# Side-chain replacements in a nanobody modeled against a Mannheimia glycosyltransferase

An aspartate sits in a loop just ahead of a strand made of phenylalanine, valine and tyrosine side chains, placing a negative charge beside a hydrophobic stretch. This site belongs to a glycosyltransferase from Mannheimia, possibly represented here by a single domain, and the binder is a 115-residue nanobody (VHH). All structures and effects on binding are computed, and none has been tested by experiment.

Target sequence: MNANQPTNQTVAVVSLTTAQPELERAIESVKNQSYPCKHYIFVNGEQYYRPASEIIQKFNNLTVIYSPMDIHNINELIAMLVKEDFVFYLSDKDFFAPTYIESQIKKAQ

Starting nanobody: QVQLVESGGALVQPGGSLRLSCAASGFTISLRTMRWYRQAPGKEREWVAGMIISIDLTSYEDSVKGRFTISRDDARNTVYLQMNSLKPEDTAVYYCNVPLGGSYWGQGTQVTVSS

Folding the sequences together gives this model.
Amino acid sequence: MNANQPTNQTVAVVSLTTAQPELERAIESVKNQSYPCKHYIFVNGEQYYRPASEIIQKFNNLTVIYSPMDIHNINELIAMLVKEDFVFYLSDKDFFAPTYIESQIKKAQ
Amino acid sequence: QVQLVESGGALVQPGGSLRLSCAASGFTISLRTMRWYRQAPGKEREWVAGMIISIDLTSYEDSVKGRFTISRDDARNTVYLQMNSLKPEDTAVYYCNVPLGGSYWGQGTQVTVSS
């Protein structure tokens, strides 16, 4: 790998979830991106563990992190765990258009 | 070509302040994760602070929380580390880092905190 030129750049999408029903659509929209993405799901609160897991279990290749509380602790976990070159947020109540990530990466070039 | 150039390191009294700069070229910082590390003599390089710029998320190692602040200037393609209430244990070479499919480092800038 040439240290002077960026190569195959990786993308993370981060969703913090309280098990909203739209989480499934959010996950589908990341799975269907035209650019490969790793989707991190942070389940923030023990009350959400089971309902979020019922949605999440329908999908492969998700990275799921269960955290009991404190928004500050979540930020530290995100910083520690998410190693991809690009990082995007996606609300569990929203979704990305199919080429959204690709278009954003082009802007960074 | 990807390049990171740190500056702003100096000799300073305990309790003093410094601002370090990391000027980036060969890429735009605006969607990146930028990090500061430090390495004291005879020790391993340790993470100090990070910023996931695309989501405006900052994070800090416990011993620097409340004293250090990471920030950026997109127009200058530069990341900063404001260091306040400096202590002798903050003495180290400070490095800027960016992951771009591999790990890229600057040359470092020396910070010395001594009375």

Residues are numbered sequentially along each chain, not by an antibody scheme. Each round makes one replacement in the incumbent, the best design so far, and is judged against it.

## Round 1: L57→V

The first replacement shortens L57, in the nanobody's CDR2, to valine. The starting design has no reliably modeled binding position, so the leucine has no assignable contacts. Predicted affinity is much higher, and the variant becomes the incumbent.

The complex now takes on a defined arrangement, with V57 resting against the target's helical residues N75 and I78. Valine branches at the β-carbon, close to the backbone, and this may suit the helix surface or steady CDR2 better than leucine does.

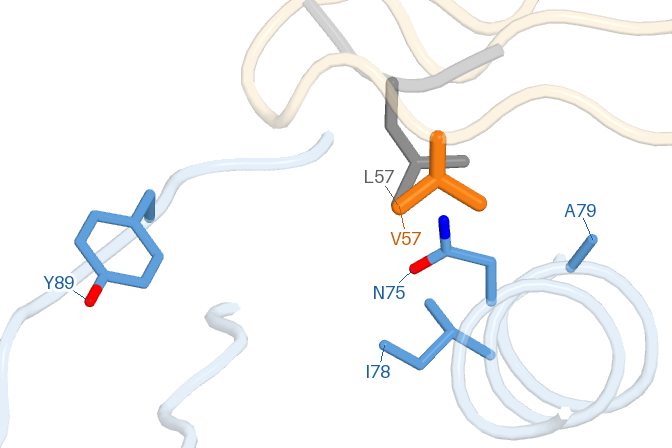
L57→V beside target N75, I78, A79 and Y89, with the old side chain in gray, the new one in orange and the target's residues in blue. Each close-up shows one of several predicted models, with close polar atoms joined by dashes; only those that persist from model to model count as bonds in the text.

## Round 2: G102→Y

G102 in CDR3 makes no consistent contact with the target and is replaced by tyrosine. Computed binding goes down, so the glycine stays.

Y102 reaches A3 near the target's N-terminus. A contact with a probably mobile chain end may be worth little, while removing glycine restricts the shapes CDR3 can adopt.

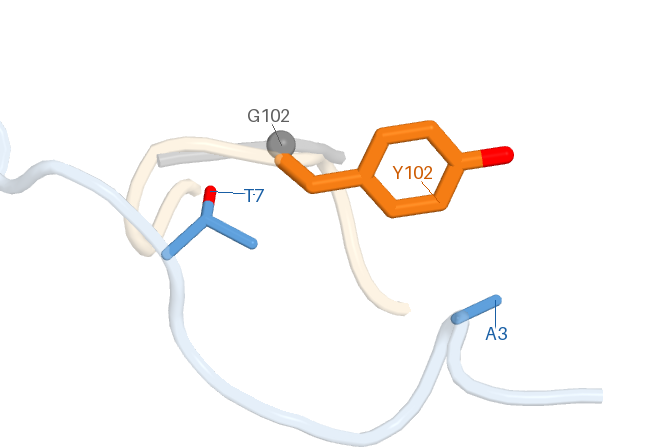
G102→Y, shown with target A3 and T7.

## Round 3: L31→F

L31 in CDR1 lies against target F86 and F88, and its backbone hydrogen-bonds to the backbone of target V87. Putting phenylalanine here gives a predicted loss, and the incumbent stands.

F31 keeps the backbone bond and the contact with F88 but loses F86. Elsewhere, nanobody R32 loses its hydrogen bond to the backbone of target D85, and nanobody I55 parts from target V14. The rigid ring probably fits this aromatic surface less well than leucine, disturbing the surrounding interface.

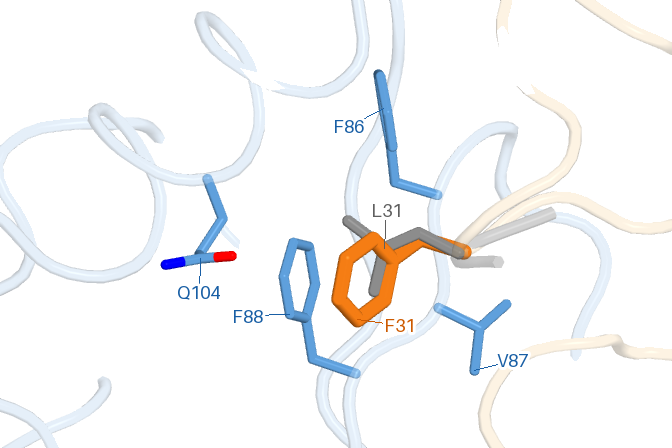
L31→F, shown with target F86, V87, F88 and Q104.

## Round 4: P99→R

Arginine replaces P99, a CDR3 residue that only grazes target D85. The change is computed to be favorable and is carried forward.

R99 is also in only marginal contact with D85 in this model, so the contacts do not explain the gain. A positive charge near the aspartate could help at a distance, and removing proline could relax the loop.

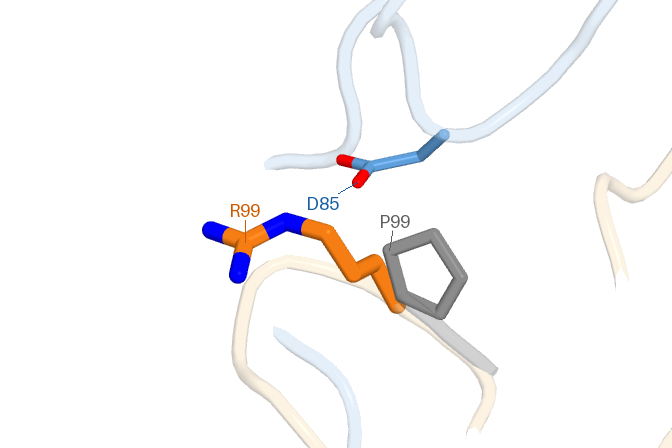
P99→R, shown with target D85.

## Round 5: L100→I

L100 in CDR3, which leans on P6 in the target's N-terminal segment, is exchanged for its isomer isoleucine. Predicted affinity is lower, and leucine is retained.

I100 contacts target Q9 instead of P6. Moving the branch point appears to trade a nonpolar partner, the proline ring, for a more polar one that suits an aliphatic side chain less well.

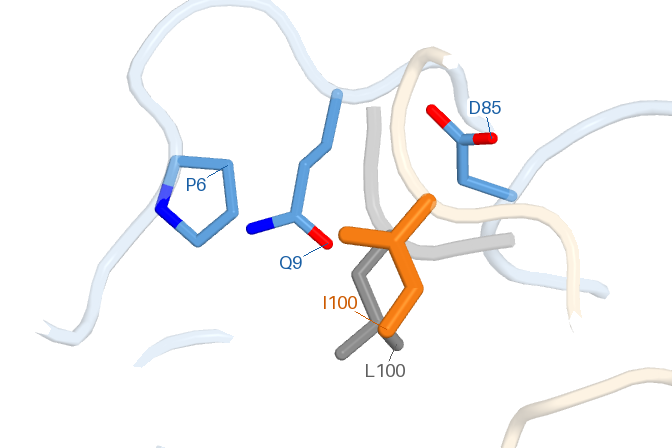
L100→I, shown with target P6, Q9 and D85.

## Round 6: I55→L

In the current incumbent, I55 of CDR2 rests on target Y89. Replacing it with leucine brings a predicted gain, and the new incumbent carries V57, R99 and L55.

L55 keeps Y89 and also meets V14 and V87, all on the target's strands. Leucine carries its fork farther from the backbone, which probably lets it cover more of this hydrophobic patch.

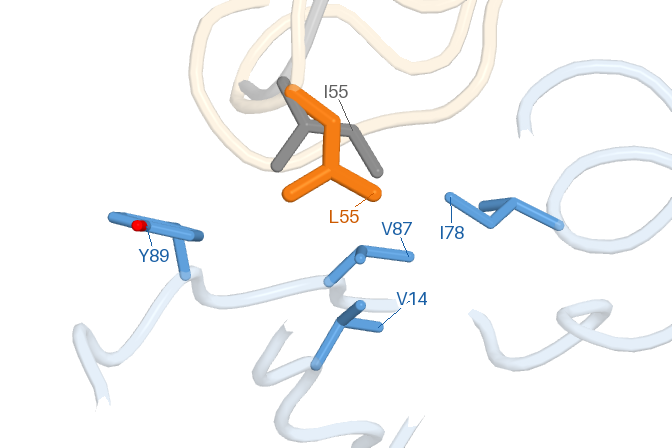
I55→L, shown with target V14, I78, V87 and Y89.

## Round 7: V57→I

V57 in CDR2, in contact with target N75 and I78, gains a carbon to become isoleucine. Computed binding is essentially unchanged, and the incumbent keeps valine.

I57 touches the same residues. Both β-branched side chains serve here, whereas the starting leucine gives no defined complex, which suggests that branching matters more than size at this position.

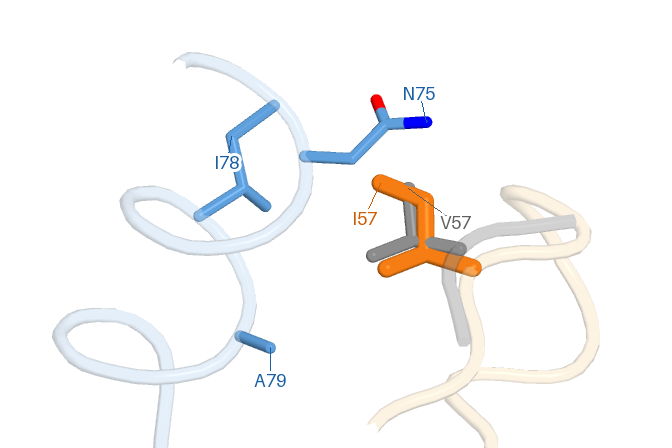
V57→I, shown with target N75, I78 and A79.

## Round 8: Y104→R

Y104, at the end of CDR3, brushes target P6 and is replaced by arginine. The result is a large predicted loss, and the replacement is dropped.

The variant can no longer be placed reliably on the target. So light a contact hardly accounts for this; the tyrosine may instead support the conformation of CDR3 in a way that a flexible, charged side chain cannot.

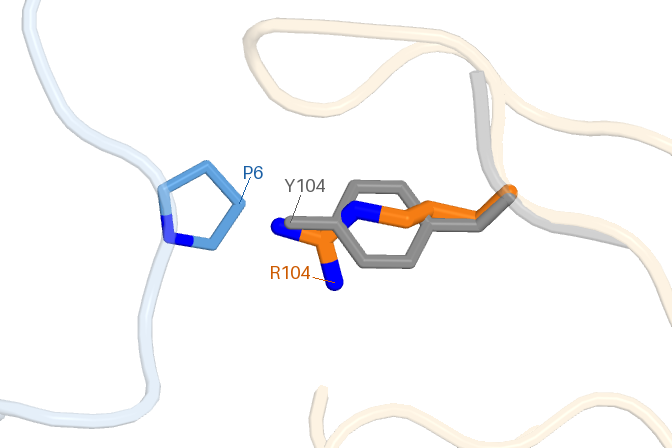
Y104→R, with the variant laid onto the earlier design's pose beside target P6.

## Round 9: L31→T

Threonine takes the place of L31, the CDR1 residue that contacts target F86 and F88 and shares a backbone hydrogen bond with V87. Predicted affinity is far lower, so L31 remains.

No dependable model of the complex emerges. Threonine is shorter and partly polar, and probably covers the phenylalanines too poorly to hold CDR1 against the strand.

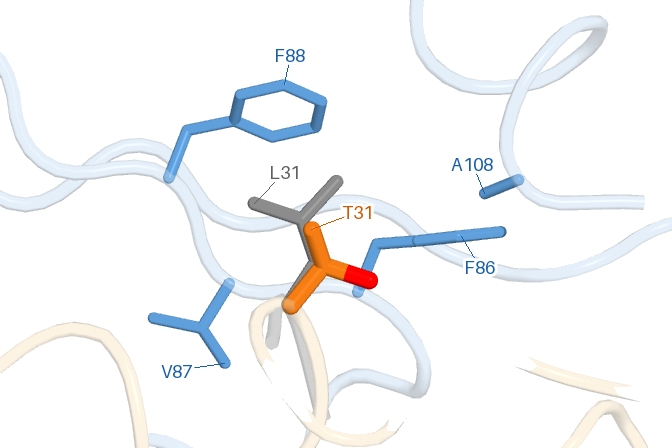
L31→T, with the variant laid onto the earlier design's pose beside target F86, V87, F88 and A108.

## Round 10: L31→W

The same leucine, seated on target F86 and F88 and backbone-bonded to V87, is now replaced by tryptophan. This is computed to be strongly unfavorable, and the incumbent is unchanged.

W31 preserves these contacts, but nanobody L100 loses target P6. The local contacts do not explain the size of the loss, though the bulky ring may shift the nanobody enough to loosen CDR3. Taken with phenylalanine and threonine, the result suggests that position 31 needs leucine's particular size and shape.

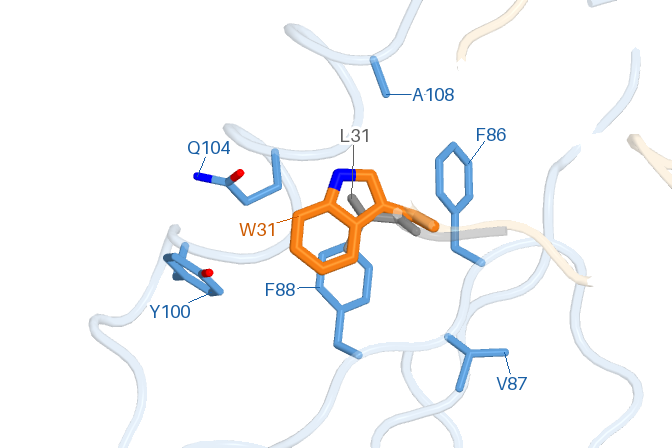
L31→W, shown with target F86, V87, F88, Y100, Q104 and A108.

## Round 11: G26→Y

G26 in CDR1 has no lasting contact with the target. With tyrosine in its place, computed binding goes down sharply, and glycine is kept.

Y26 finds no stable partner either, and nanobody R32 loses its hydrogen bond to the backbone of target D85. Glycine permits backbone angles that are costly for other residues, so the replacement may reshape CDR1 and displace residues farther along the loop.

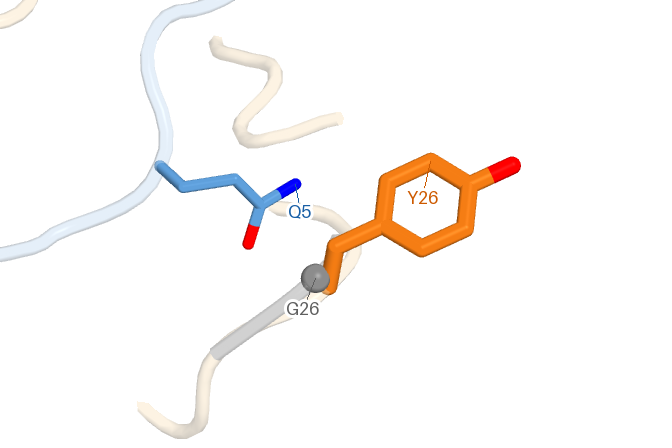
G26→Y, shown with target Q5.

## Round 12: I52→L

I52 in CDR2 touches both I78 on the target's helix and V87 on its strand. Its replacement by leucine produces a large predicted loss and is not adopted.

The modeled binding position becomes uncertain. Isoleucine's shape probably matches the space between helix and strand, or its β-branch stabilizes CDR2. The same exchange is favorable at position 55, so the choice between these isomers depends on the local surroundings.

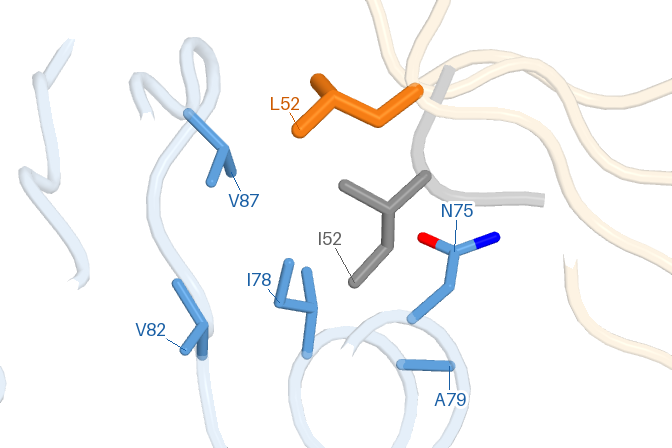
I52→L, shown with target N75, I78, A79, V82 and V87.

## Round 13: T33→V

T33 in CDR1, which makes only glancing contact with target V87, is replaced by the similarly shaped valine. Predicted affinity is much lower, and threonine stays.

The variant has no well-defined position on the target, and the faint original contact does not explain why. Since the replacement swaps a hydroxyl for a methyl, that hydroxyl may have a structural role within the nanobody.

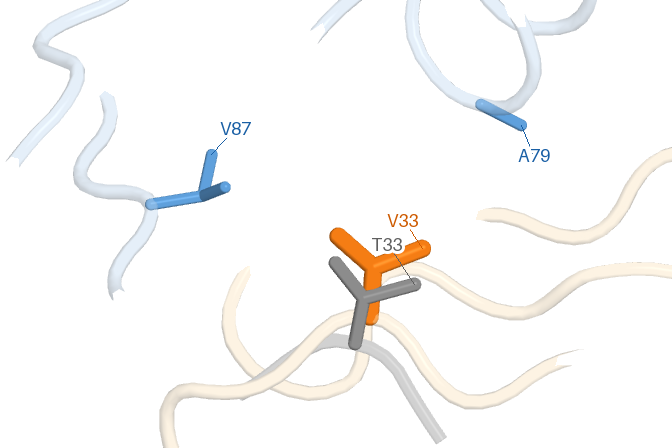
T33→V, with target A79 and V87 drawn alongside.

## Round 14: F27→Y

F27 in CDR1 just reaches target A108 and gains a hydroxyl to become tyrosine. There is no appreciable change in computed binding, and the incumbent retains phenylalanine.

Y27 skims A108 in the same way. The ring is preserved, and the hydroxyl apparently meets neither a partner nor an obstacle at this edge of the interface.

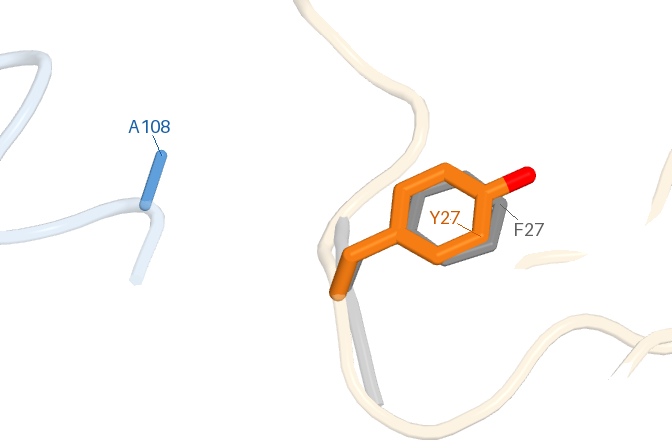
F27→Y, shown with target A108.

## Round 15: G101→E

Glutamate replaces G101 of CDR3, whose backbone hydrogen-bonds to target D85. Computed binding goes down steeply, leaving the incumbent in place.

The hydrogen bond disappears, E101 only brushes target A3 and Q9, and nanobody L100 loses target P6. Repulsion from the aspartate and the loss of glycine's flexibility could both pull the loop away; this variant does not distinguish them.

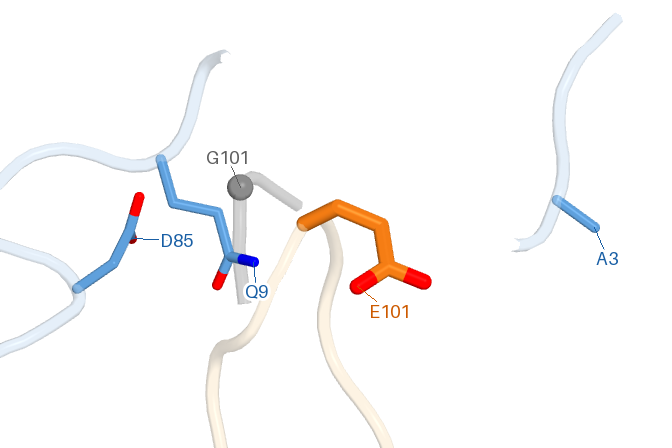
G101→E, shown with target A3, Q9 and D85.

## Round 16: R99→Y

In the present incumbent, R99 of CDR3 forms a salt bridge with target D85, a closer interaction than when it was introduced. Replacing it with tyrosine is computed to be highly unfavorable, and arginine is retained.

The complex no longer settles into a credible arrangement, and tyrosine cannot supply the charge pairing. Proline also lacks a charge yet allows a defined complex in earlier rounds, so the ring's bulk may add to the loss.

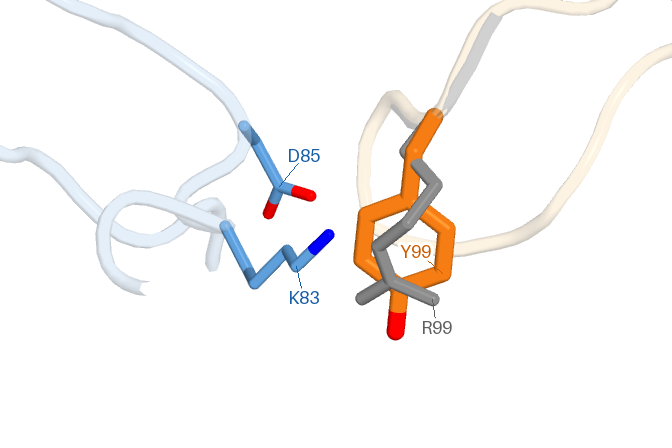
R99→Y, with the variant laid onto the earlier design's pose beside target K83 and D85.

## The final design

The best design overall is the incumbent from round 6, combining L57→V, P99→R and I55→L. Its predicted affinity is far higher than that of the starting nanobody, and its interface is modeled with confidence.

Final nanobody: QVQLVESGGALVQPGGSLRLSCAASGFTISLRTMRWYRQAPGKEREWVAGMIISLDVTSYEDSVKGRFTISRDDARNTVYLQMNSLKPEDTAVYYCNVRLGGSYWGQGTQVTVSS

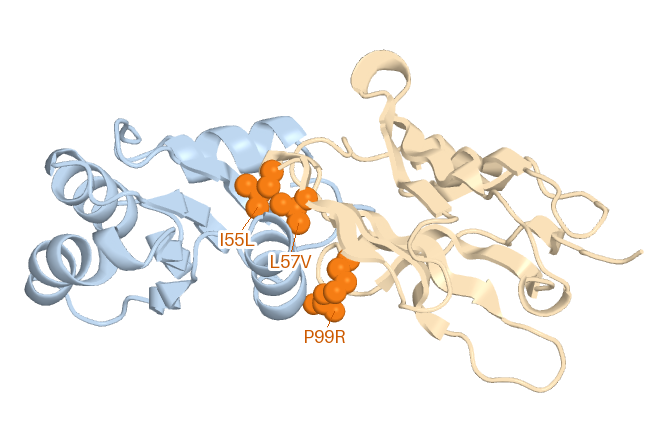
The final complex, with the target in pale blue, the nanobody in pale orange and the side chains that differ from the start as orange spheres.

## What the predictions favor at this site

The modeled interface centers on the target strand from F86 to Y89. The backbone of target V87 hydrogen-bonds with nanobody L31 and S54, and aliphatic side chains cover the surface around it. The predictions favor leucine at nanobody position 31 against F86 and F88, isoleucine at 52 against I78 and V87, leucine at 55 against V14, V87 and Y89, and valine or isoleucine at 57 against N75 and I78.

Target D85 is the polar focus, best served among the tested variants by arginine at nanobody position 99 and glycine at 101. Nanobody R32 hydrogen-bonds to the D85 backbone and to target Q9, and also lies against F86. Leucine is favored at nanobody position 100, where it meets target P6. The framework adds contacts from V2 to target P6 and from K65 to target E76, the latter a salt bridge; these positions, like R32 and S54, are not varied here.

The predictions argue against aromatic rings or a small polar residue at nanobody position 31, an acidic side chain at 101, tyrosine at 99, and tyrosine in place of the glycines at 26 and 102. They also favor keeping nanobody T33 and Y104 despite their slight contacts, while position 27 accepts either phenylalanine or tyrosine. Above all, leucine and isoleucine should not be treated as interchangeable: the computed preference here changes from one position to the next.